# Shaping a nanobody against a Rhodobacterales lipocalin

The target is a lipocalin family protein from Rhodobacterales, or possibly one domain of it. The site combines its N-terminal loop, a strand and a helix near the C-terminus.

Target sequence: MGATTRFDAERFAGQWQVVARMGAPEDESARLGEAFVFGKPGAGWTVTQTRVSCNGDECSQYQADRPVRQVAPGRIDVDGAMWWVLWVDDGFRTAAIGTPDGSFGWIMDRKGPQGIGADRLAAAKEIMDWAGYDLTRLQTVQGLLESVQ

Starting nanobody, 126 residues numbered sequentially: QVQLQESGGGLVQAGGSLRLSCAASGSPISDYNVGWYRQAPGKEREFVAGISSNGRTKYADSVKGRFTISRDNAKNTVYLQMNSLKPEDTAVYYCAVVLDLAVLIRAGPPSDWDYWGQGTQVTVSS

Here is the predicted structure of the unmutated complex.
């Protein structure tokens, strides 16, 4: 069980916003936003991770460029961590990501939490459930408050 | 590359049982999600049952409660136990494999599956 064979690194380029993730047990950080901007594949392939979290009016932003390499179709090493692209839709708009041990994963979409729509979210969740990820740990997140351009 | 060979088909009386086998060679069946489809004369192939590489199962409504899919990765084989057979179960039964889990979950069209067996005939007499 694992990564999709439909992965295409060129088509994966660009911005993806996290719409749901595991490991967020409480919605008090509902003003959390997270995005991944994938560069073009090849030498020096990177993803830029941006995370914004707010507590009231107090916000912090974290940003890091992380090296990426493809290990196998749909299996990418991101700064030493293995990501399995469990599913990506035909239009490369919505994706489900998980770690090999099933302990962590997320759903991301190009139009973000407000734009994904119920059908796409349900489809991504079904993939994660079938792949063995514990959906009771999956929490929806708010959109990015301060996107990196 | 994986090759698939179905076996276990035959003629059976209504109410009877058969067990179909889908034996894989060339690659471990454990890497694949597996589906059974069937095709009656003059009809399109239709999904019957599927089992993911980690053991989740799915059944067409017409066979739910009567058919059971299982896998034995050590024997590189997937089975379809067919109980309470009816004449309308008469068809050629095909196994297929796919790496992409979404294809199994959606019971996708035959063209979405990576490899197919040659089929085994099941005939249920009244």
């Amino acid at each position: 069980m694992g990564a999709t064979t439909r992965f295409d690194a060129e088509r994966f380029a660009g911005q993806w916003q996290v719409v749901a993730r595991m490991g967020a047990p409480e919605d008090e950080s509902a003003r959390l936003g997270e995005a991944f901007v994938f560069g073009k594949p090849g030498a020096g392939w990177t993803v830029t991770q941006t995370r914004v979290s707010c507590n009231g009016d107090e916000c912090s932003q974290y940003q890091a460029d992380r090296p990426v390499r493809q290990v196998a179709p749909g299996r990418i090493d991101v700064d030493g961590a293995m990501w399995w692209v469990l599913w990506v839709d035909d239009g490369f708009r919505t994706a489900a990501i998980g770690t090999p041990d099933g302990s962590f994963g997320w759903i991301m979409d190009r139009k973000g939490p407000q734009g994904i729509g119920a059908d796409r979210l349900a489809a991504a969740k079904e993939i994660m459930d079938w792949a063995g990820y514990d959906l009771t740990r999956l929490q929806t997140v708010q959109g990015l408050l301060e996107s990196v351009q | 590359q994986v090759q698939l060979q179905e076996s276990g088909g035959g003629l059976v009386q209504a109410g009877g049982s058969l067990r179909l086998s889908c034996a894989a060679s060339g690659s471990p069946i454990s890497d694949y999600n597996v589906g059974w489809y069937r095709q009656a004369p003059g009809k399109e192939r239709e999904f019957v049952a599927g089992i993911s590489s980690n053991g989740r199962t799915k059944y067409a409504d017409s066979v739910k409660g009567r058919f059971t899919i299982s896998r034995d990765n050590a024997k590189n084989t997937v089975y379809l136990q067919m109980n309470s057979l009816k004449p309308e179960d008469t068809a050629v039964y095909y196994c297929a494999v796919v790496l992409d889990l979404a294809v199994l979950i959606r019971a996708g069209p035959p063209s979405d599956w990576d490899y197919w067996g040659q089929g085994t005939q099941v005939t249920v007499s009244s």

The nanobody begins with CDR2 and CDR3 gathered around the target's Trp130, while CDR3 also reaches Thr4, Thr5 and Arg6 in the target's loop. All structures here are computer models, and every effect on binding is predicted from them, not measured. Each design adds one mutation to the current lead, initially the starting nanobody.

## 1. Position 106 in CDR3

What happens with glycine in place of the binder's Arg106?

Result: Predicted affinity decreases sharply, and no reliable binding pose emerges. Arg106 only grazes the target's Trp87, so its contacts do not explain the loss. Glycine may make the loop too flexible to hold its shape.

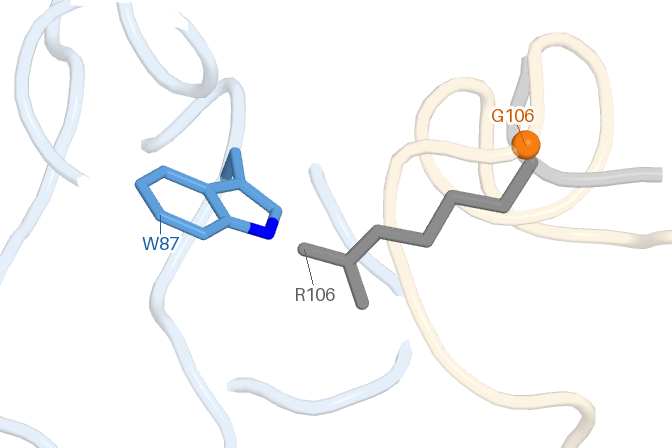
Glycine in place of Arg106 near the target's Trp87, with the old side chain gray, the new residue orange and the target blue. Throughout, dashed lines are the polar contacts of just the one model drawn; a bond that most other predictions lack is treated as absent in the text.

## 2. Position 105 in CDR3

How does the binder fare with valine in place of Ile105?

Result: Predicted affinity increases greatly, and this design becomes the current lead. Valine, one carbon smaller, keeps isoleucine's packing against the target's Glu126, Ile127 and Trp130.

Elsewhere, the binder's Ala102 now meets the target's Trp87, and its Asp100 packs against Thr4 and hydrogen-bonds to the Thr5 backbone. Its Arg56 loses a hydrogen bond to the backbone of the target's Asp129. The smaller side chain may let CDR3 settle more snugly.

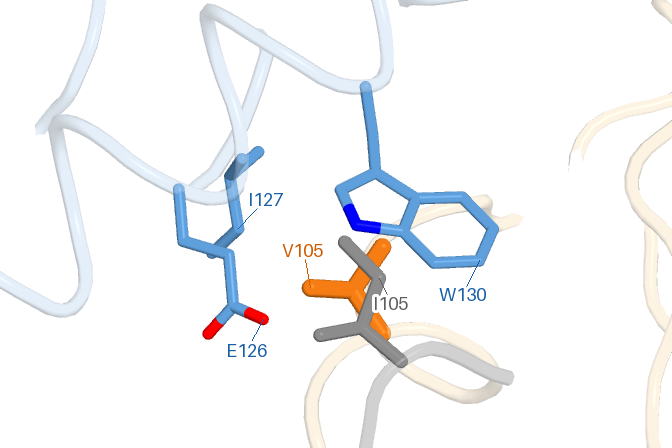
Valine in place of Ile105, beside the target's Glu126, Ile127 and Trp130.

## 3. Position 101 in CDR3

What about alanine in place of the binder's Leu101?

Result: There is a large decrease in predicted affinity, and the complex cannot be modelled with confidence. Leucine rests against the target's Trp130 and Ala131. A lone methyl group is probably too short to cover that nonpolar surface.

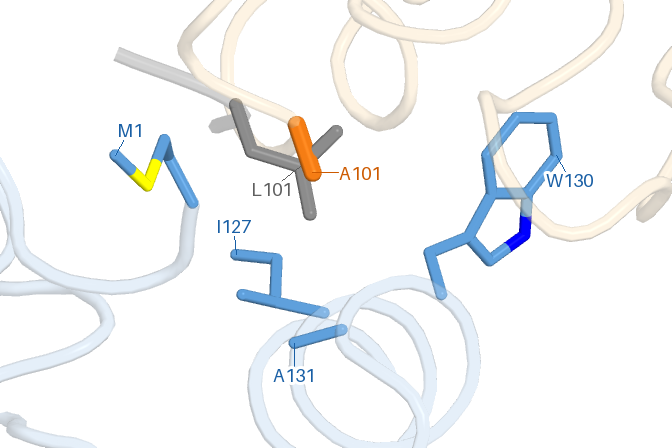
Alanine in place of Leu101, with the target's Met1, Ile127, Trp130 and Ala131.

## 4. Position 104 in CDR3

What does tyrosine do in place of the binder's Leu104?

Result: Predicted affinity decreases steeply, leaving no dependable pose. Leu104 lies against the target's Trp130. Aromatic rings can pair well, but tyrosine's longer, rigid side chain may not fit the space leucine occupies.

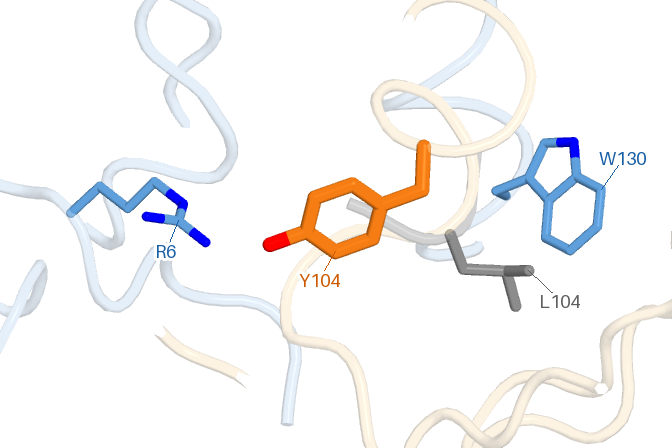
Tyrosine in place of Leu104, laid onto the earlier pose near the target's Arg6 and Trp130.

## 5. Position 56 in CDR2

How does tyrosine perform in place of the binder's Arg56?

Result: This mutation brings a large decrease in predicted affinity. Arginine forms a salt bridge with the target's Asp129 and packs against Trp130. Tyrosine keeps the packing and hydrogen-bonds to the Asp129 backbone, but it is uncharged. The new bond appears to be a poor substitute for the salt bridge.

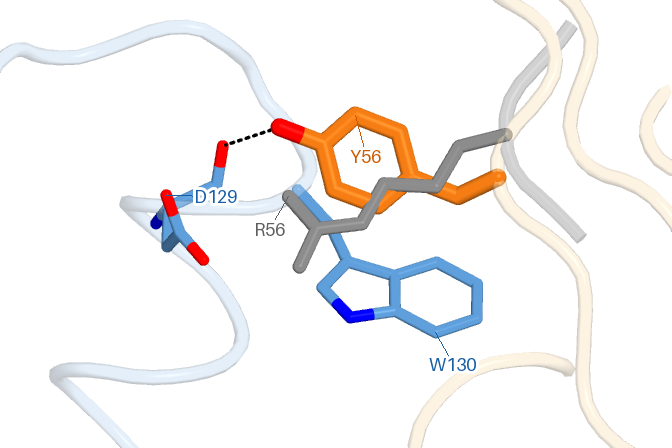
Tyrosine in place of Arg56, beside the target's Asp129 and Trp130.

## 6. Position 57 in CDR2

What follows from isoleucine in place of the binder's Thr57?

Result: Predicted affinity is essentially unchanged, and the current lead stays. Both side chains merely brush the target's Trp130, so the added nonpolar surface probably has little to bury against. The binder's Arg56 regains its hydrogen bond to the Asp129 backbone without evident benefit.

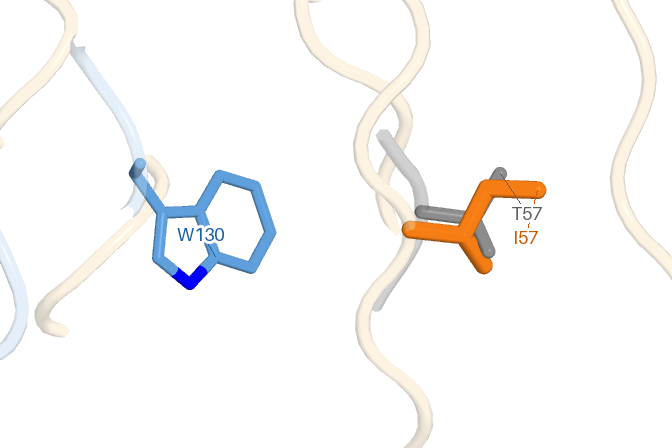
Isoleucine in place of Thr57, near the target's Trp130.

## 7. Position 102 in CDR3

What is the effect of isoleucine in place of the binder's Ala102?

Result: Predicted affinity decreases. Isoleucine packs against the target's Trp87 and Ile127, just as alanine does. The binder even gains hydrogen bonds, from Arg56 to the Asp129 backbone and from Asp100 to Thr5, so the contacts do not account for the loss. Isoleucine branches right beside the backbone, which may be awkward here.

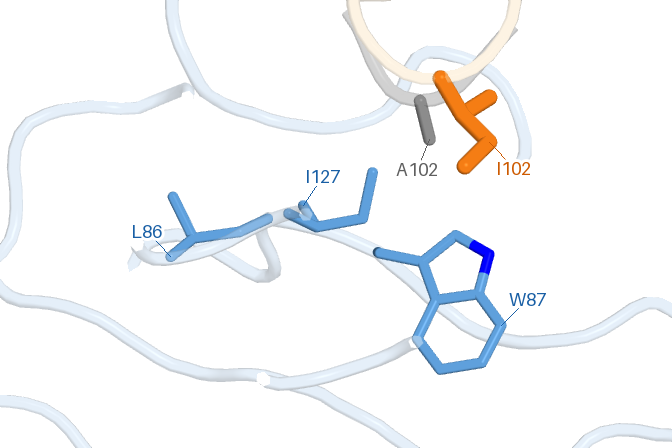
Isoleucine in place of Ala102, with the target's Leu86, Trp87 and Ile127.

## 8. Position 105 in CDR3

How does proline fare in place of the binder's Val105?

Result: Predicted affinity decreases heavily, and the modelled pose becomes uncertain. Valine nestles among the target's Glu126, Ile127 and Trp130. Proline is similar in size, but its ring constrains the backbone and removes an amide hydrogen, which may distort CDR3.

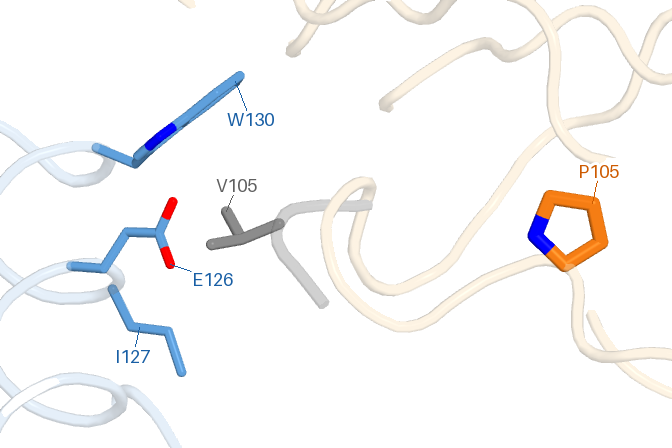
Proline in place of Val105, laid onto the earlier pose beside the target's Glu126, Ile127 and Trp130.

## 9. Position 101 in CDR3

What happens with valine in place of the binder's Leu101?

Result: Predicted affinity decreases, though less than with alanine. Valine still touches the target's Trp130 and Ala131. The binder's Arg56 gains packing against Asp129, while Asp100 loses its hydrogen bond to the Thr5 backbone. The order of leucine, then valine, then alanine suggests that this position needs nonpolar reach.

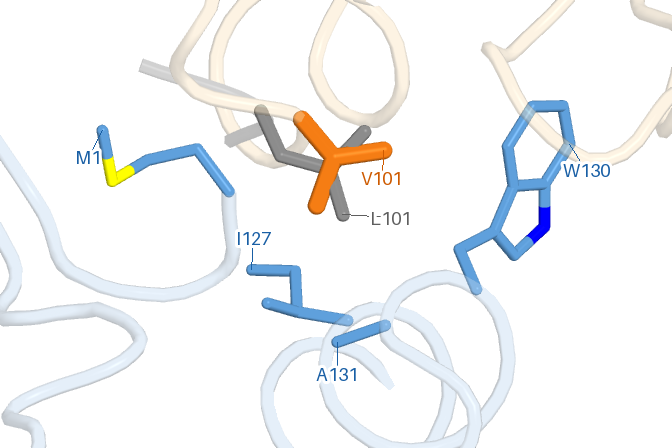
Valine in place of Leu101, with the target's Met1, Ile127, Trp130 and Ala131.

## 10. Position 105 in CDR3

And leucine in place of the binder's Val105?

Result: The decrease in predicted affinity is large. Leucine still meets the target's Glu126, Ile127 and Trp130, but its neighbors lose ground: Ala102 leaves Ile127, Leu104 leaves Trp130, and Asp100 loses its bond to the Thr5 backbone. The binder's Arg56 does recover its bond to the Asp129 backbone. As with isoleucine, the extra carbon may keep the loop from seating closely.

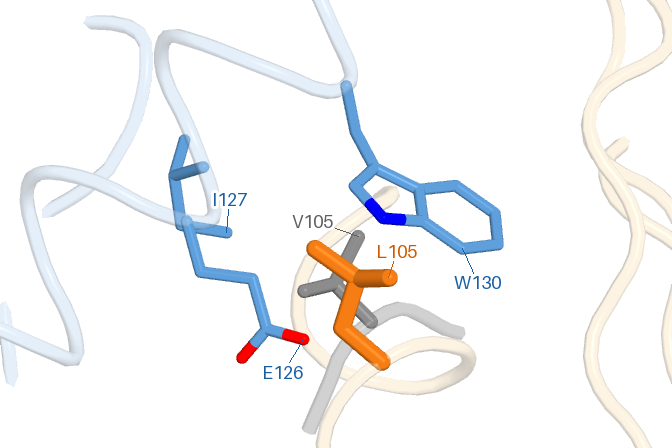
Leucine in place of Val105, beside the target's Glu126, Ile127 and Trp130.

## 11. Position 56 in CDR2

What comes of proline in place of the binder's Arg56?

Result: Predicted affinity decreases sharply. Proline keeps contact with the target's Trp130 but cannot form the salt bridge to Asp129. Its rigidity may also matter, yet tyrosine and proline both keep the packing and lose the charge, which points to the charge pair as the likely cause.

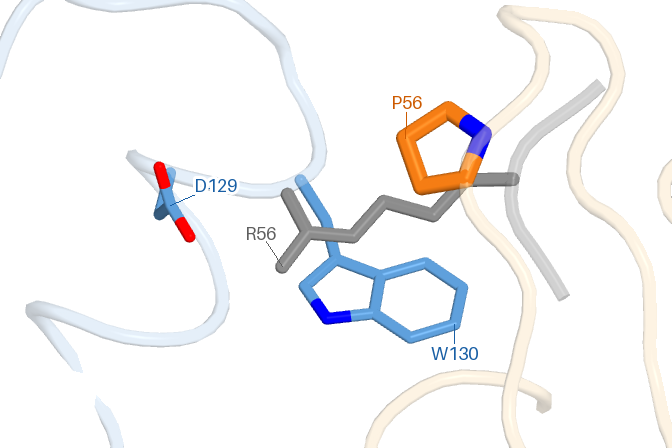
Proline in place of Arg56, near the target's Asp129 and Trp130.

## 12. Position 105 in CDR3

How does threonine compare in place of the binder's Val105?

Result: Here predicted affinity decreases by a wide margin. Threonine touches the same target residues, Glu126, Ile127 and Trp130, and the binder's Arg56 regains its bond to the Asp129 backbone. Threonine has nearly valine's shape, with a hydroxyl replacing a methyl, so the likely cost is burying a polar group against a largely nonpolar patch.

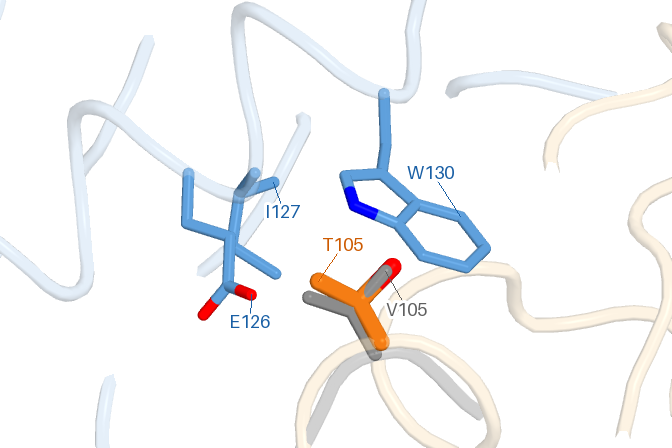
Threonine in place of Val105, beside the target's Glu126, Ile127 and Trp130.

## 13. Position 102 in CDR3

What does glycine do in place of the binder's Ala102?

Result: A steep decrease in predicted affinity follows, with no trustworthy pose. Alanine's methyl group sits against the target's Trp87 and Ile127. Removing it probably both forfeits that packing and loosens the loop.

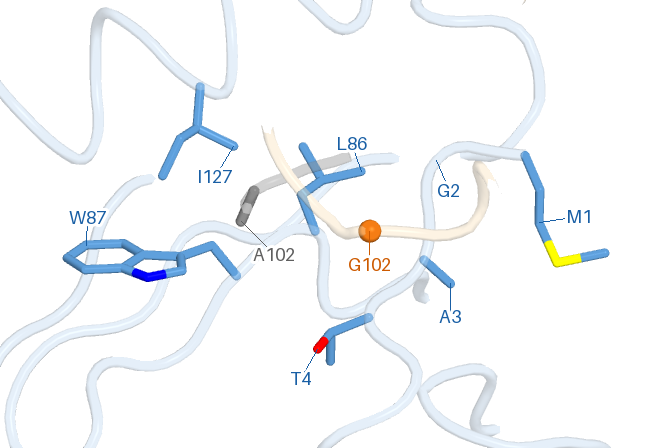
Glycine in place of Ala102, laid onto the earlier pose near the target's residues 1 to 4, Leu86, Trp87 and Ile127.

## 14. Position 52 in CDR2

What about aspartate in place of the binder's Ser52?

Result: Predicted affinity stays about level, so the current lead is kept. Aspartate packs against the target's Trp130 as serine does, while the binder's Leu104 loses touch with that ring. The new charge finds no partner on the target and seems simply to be tolerated.

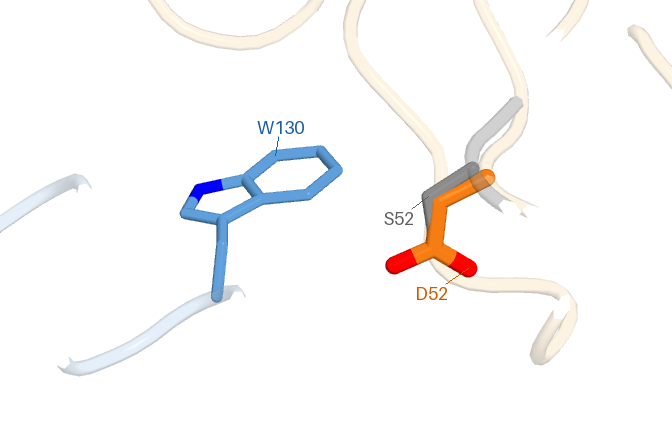
Aspartate in place of Ser52, beside the target's Trp130.

## 15. Position 102 in CDR3

What happens with tryptophan in place of the binder's Ala102?

Result: Predicted affinity increases, and this design becomes the current lead. Tryptophan keeps the packing against the target's Trp87 and Ile127, adds packing against Arg6 and hydrogen-bonds to Thr4. The binder's Asp100 also gains a hydrogen bond to Thr5, although it does so with isoleucine too.

Bulk alone is therefore an unlikely explanation. The flat ring probably succeeds because it reaches the target's N-terminal loop and offers a hydrogen-bond donor, which isoleucine's side chain lacks.

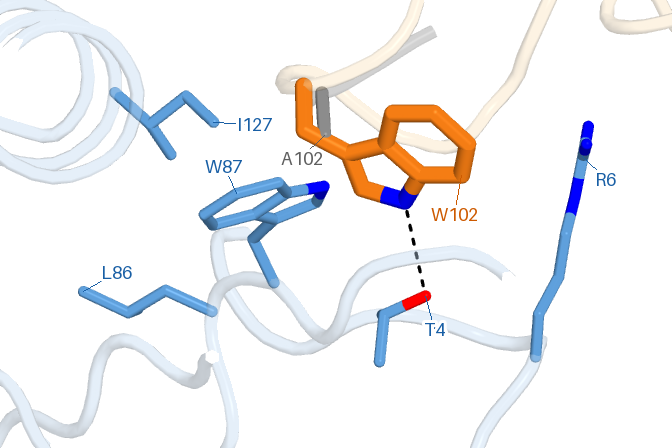
Tryptophan in place of Ala102, with the target's Thr4, Arg6, Leu86, Trp87 and Ile127.

## The best design

The best design carries valine in place of Ile105 and tryptophan in place of Ala102. Its interface is modelled with confidence, and its predicted affinity is far above that of the starting nanobody.

Final sequence: QVQLQESGGGLVQAGGSLRLSCAASGSPISDYNVGWYRQAPGKEREFVAGISSNGRTKYADSVKGRFTISRDNAKNTVYLQMNSLKPEDTAVYYCAVVLDLWVLVRAGPPSDWDYWGQGTQVTVSS

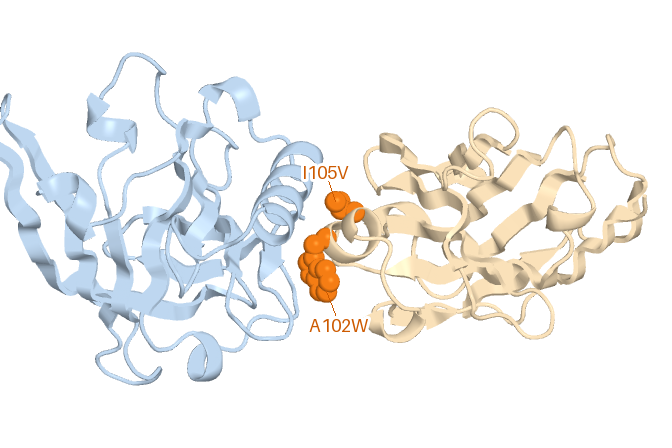
The final complex, with the target pale blue, the binder pale orange and the mutated side chains as orange spheres.

## What this target wants

The predictions favor a close nonpolar fit around the target's Ile127, Trp130 and Ala131. The binder supplies it with the reach of leucine at 101, leucine over tyrosine at 104, and small, nonpolar valine at 105. At 102 they favor tryptophan, which spans the target's helix, strand and N-terminal loop.

Charge pairs flank this core. The predictions favor arginine at binder position 56, opposite the target's Asp129. The binder's Asp100 and Asp114 form salt bridges with the target's Arg6 in the final model, though neither is tested by mutation. Binder positions 52 and 57 each tolerate the one substitution tried.

The predictions argue against glycine at 102 or 106, isoleucine at 102, shorter side chains at 101, uncharged residues at 56, and larger, polar or backbone-constraining residues at 105.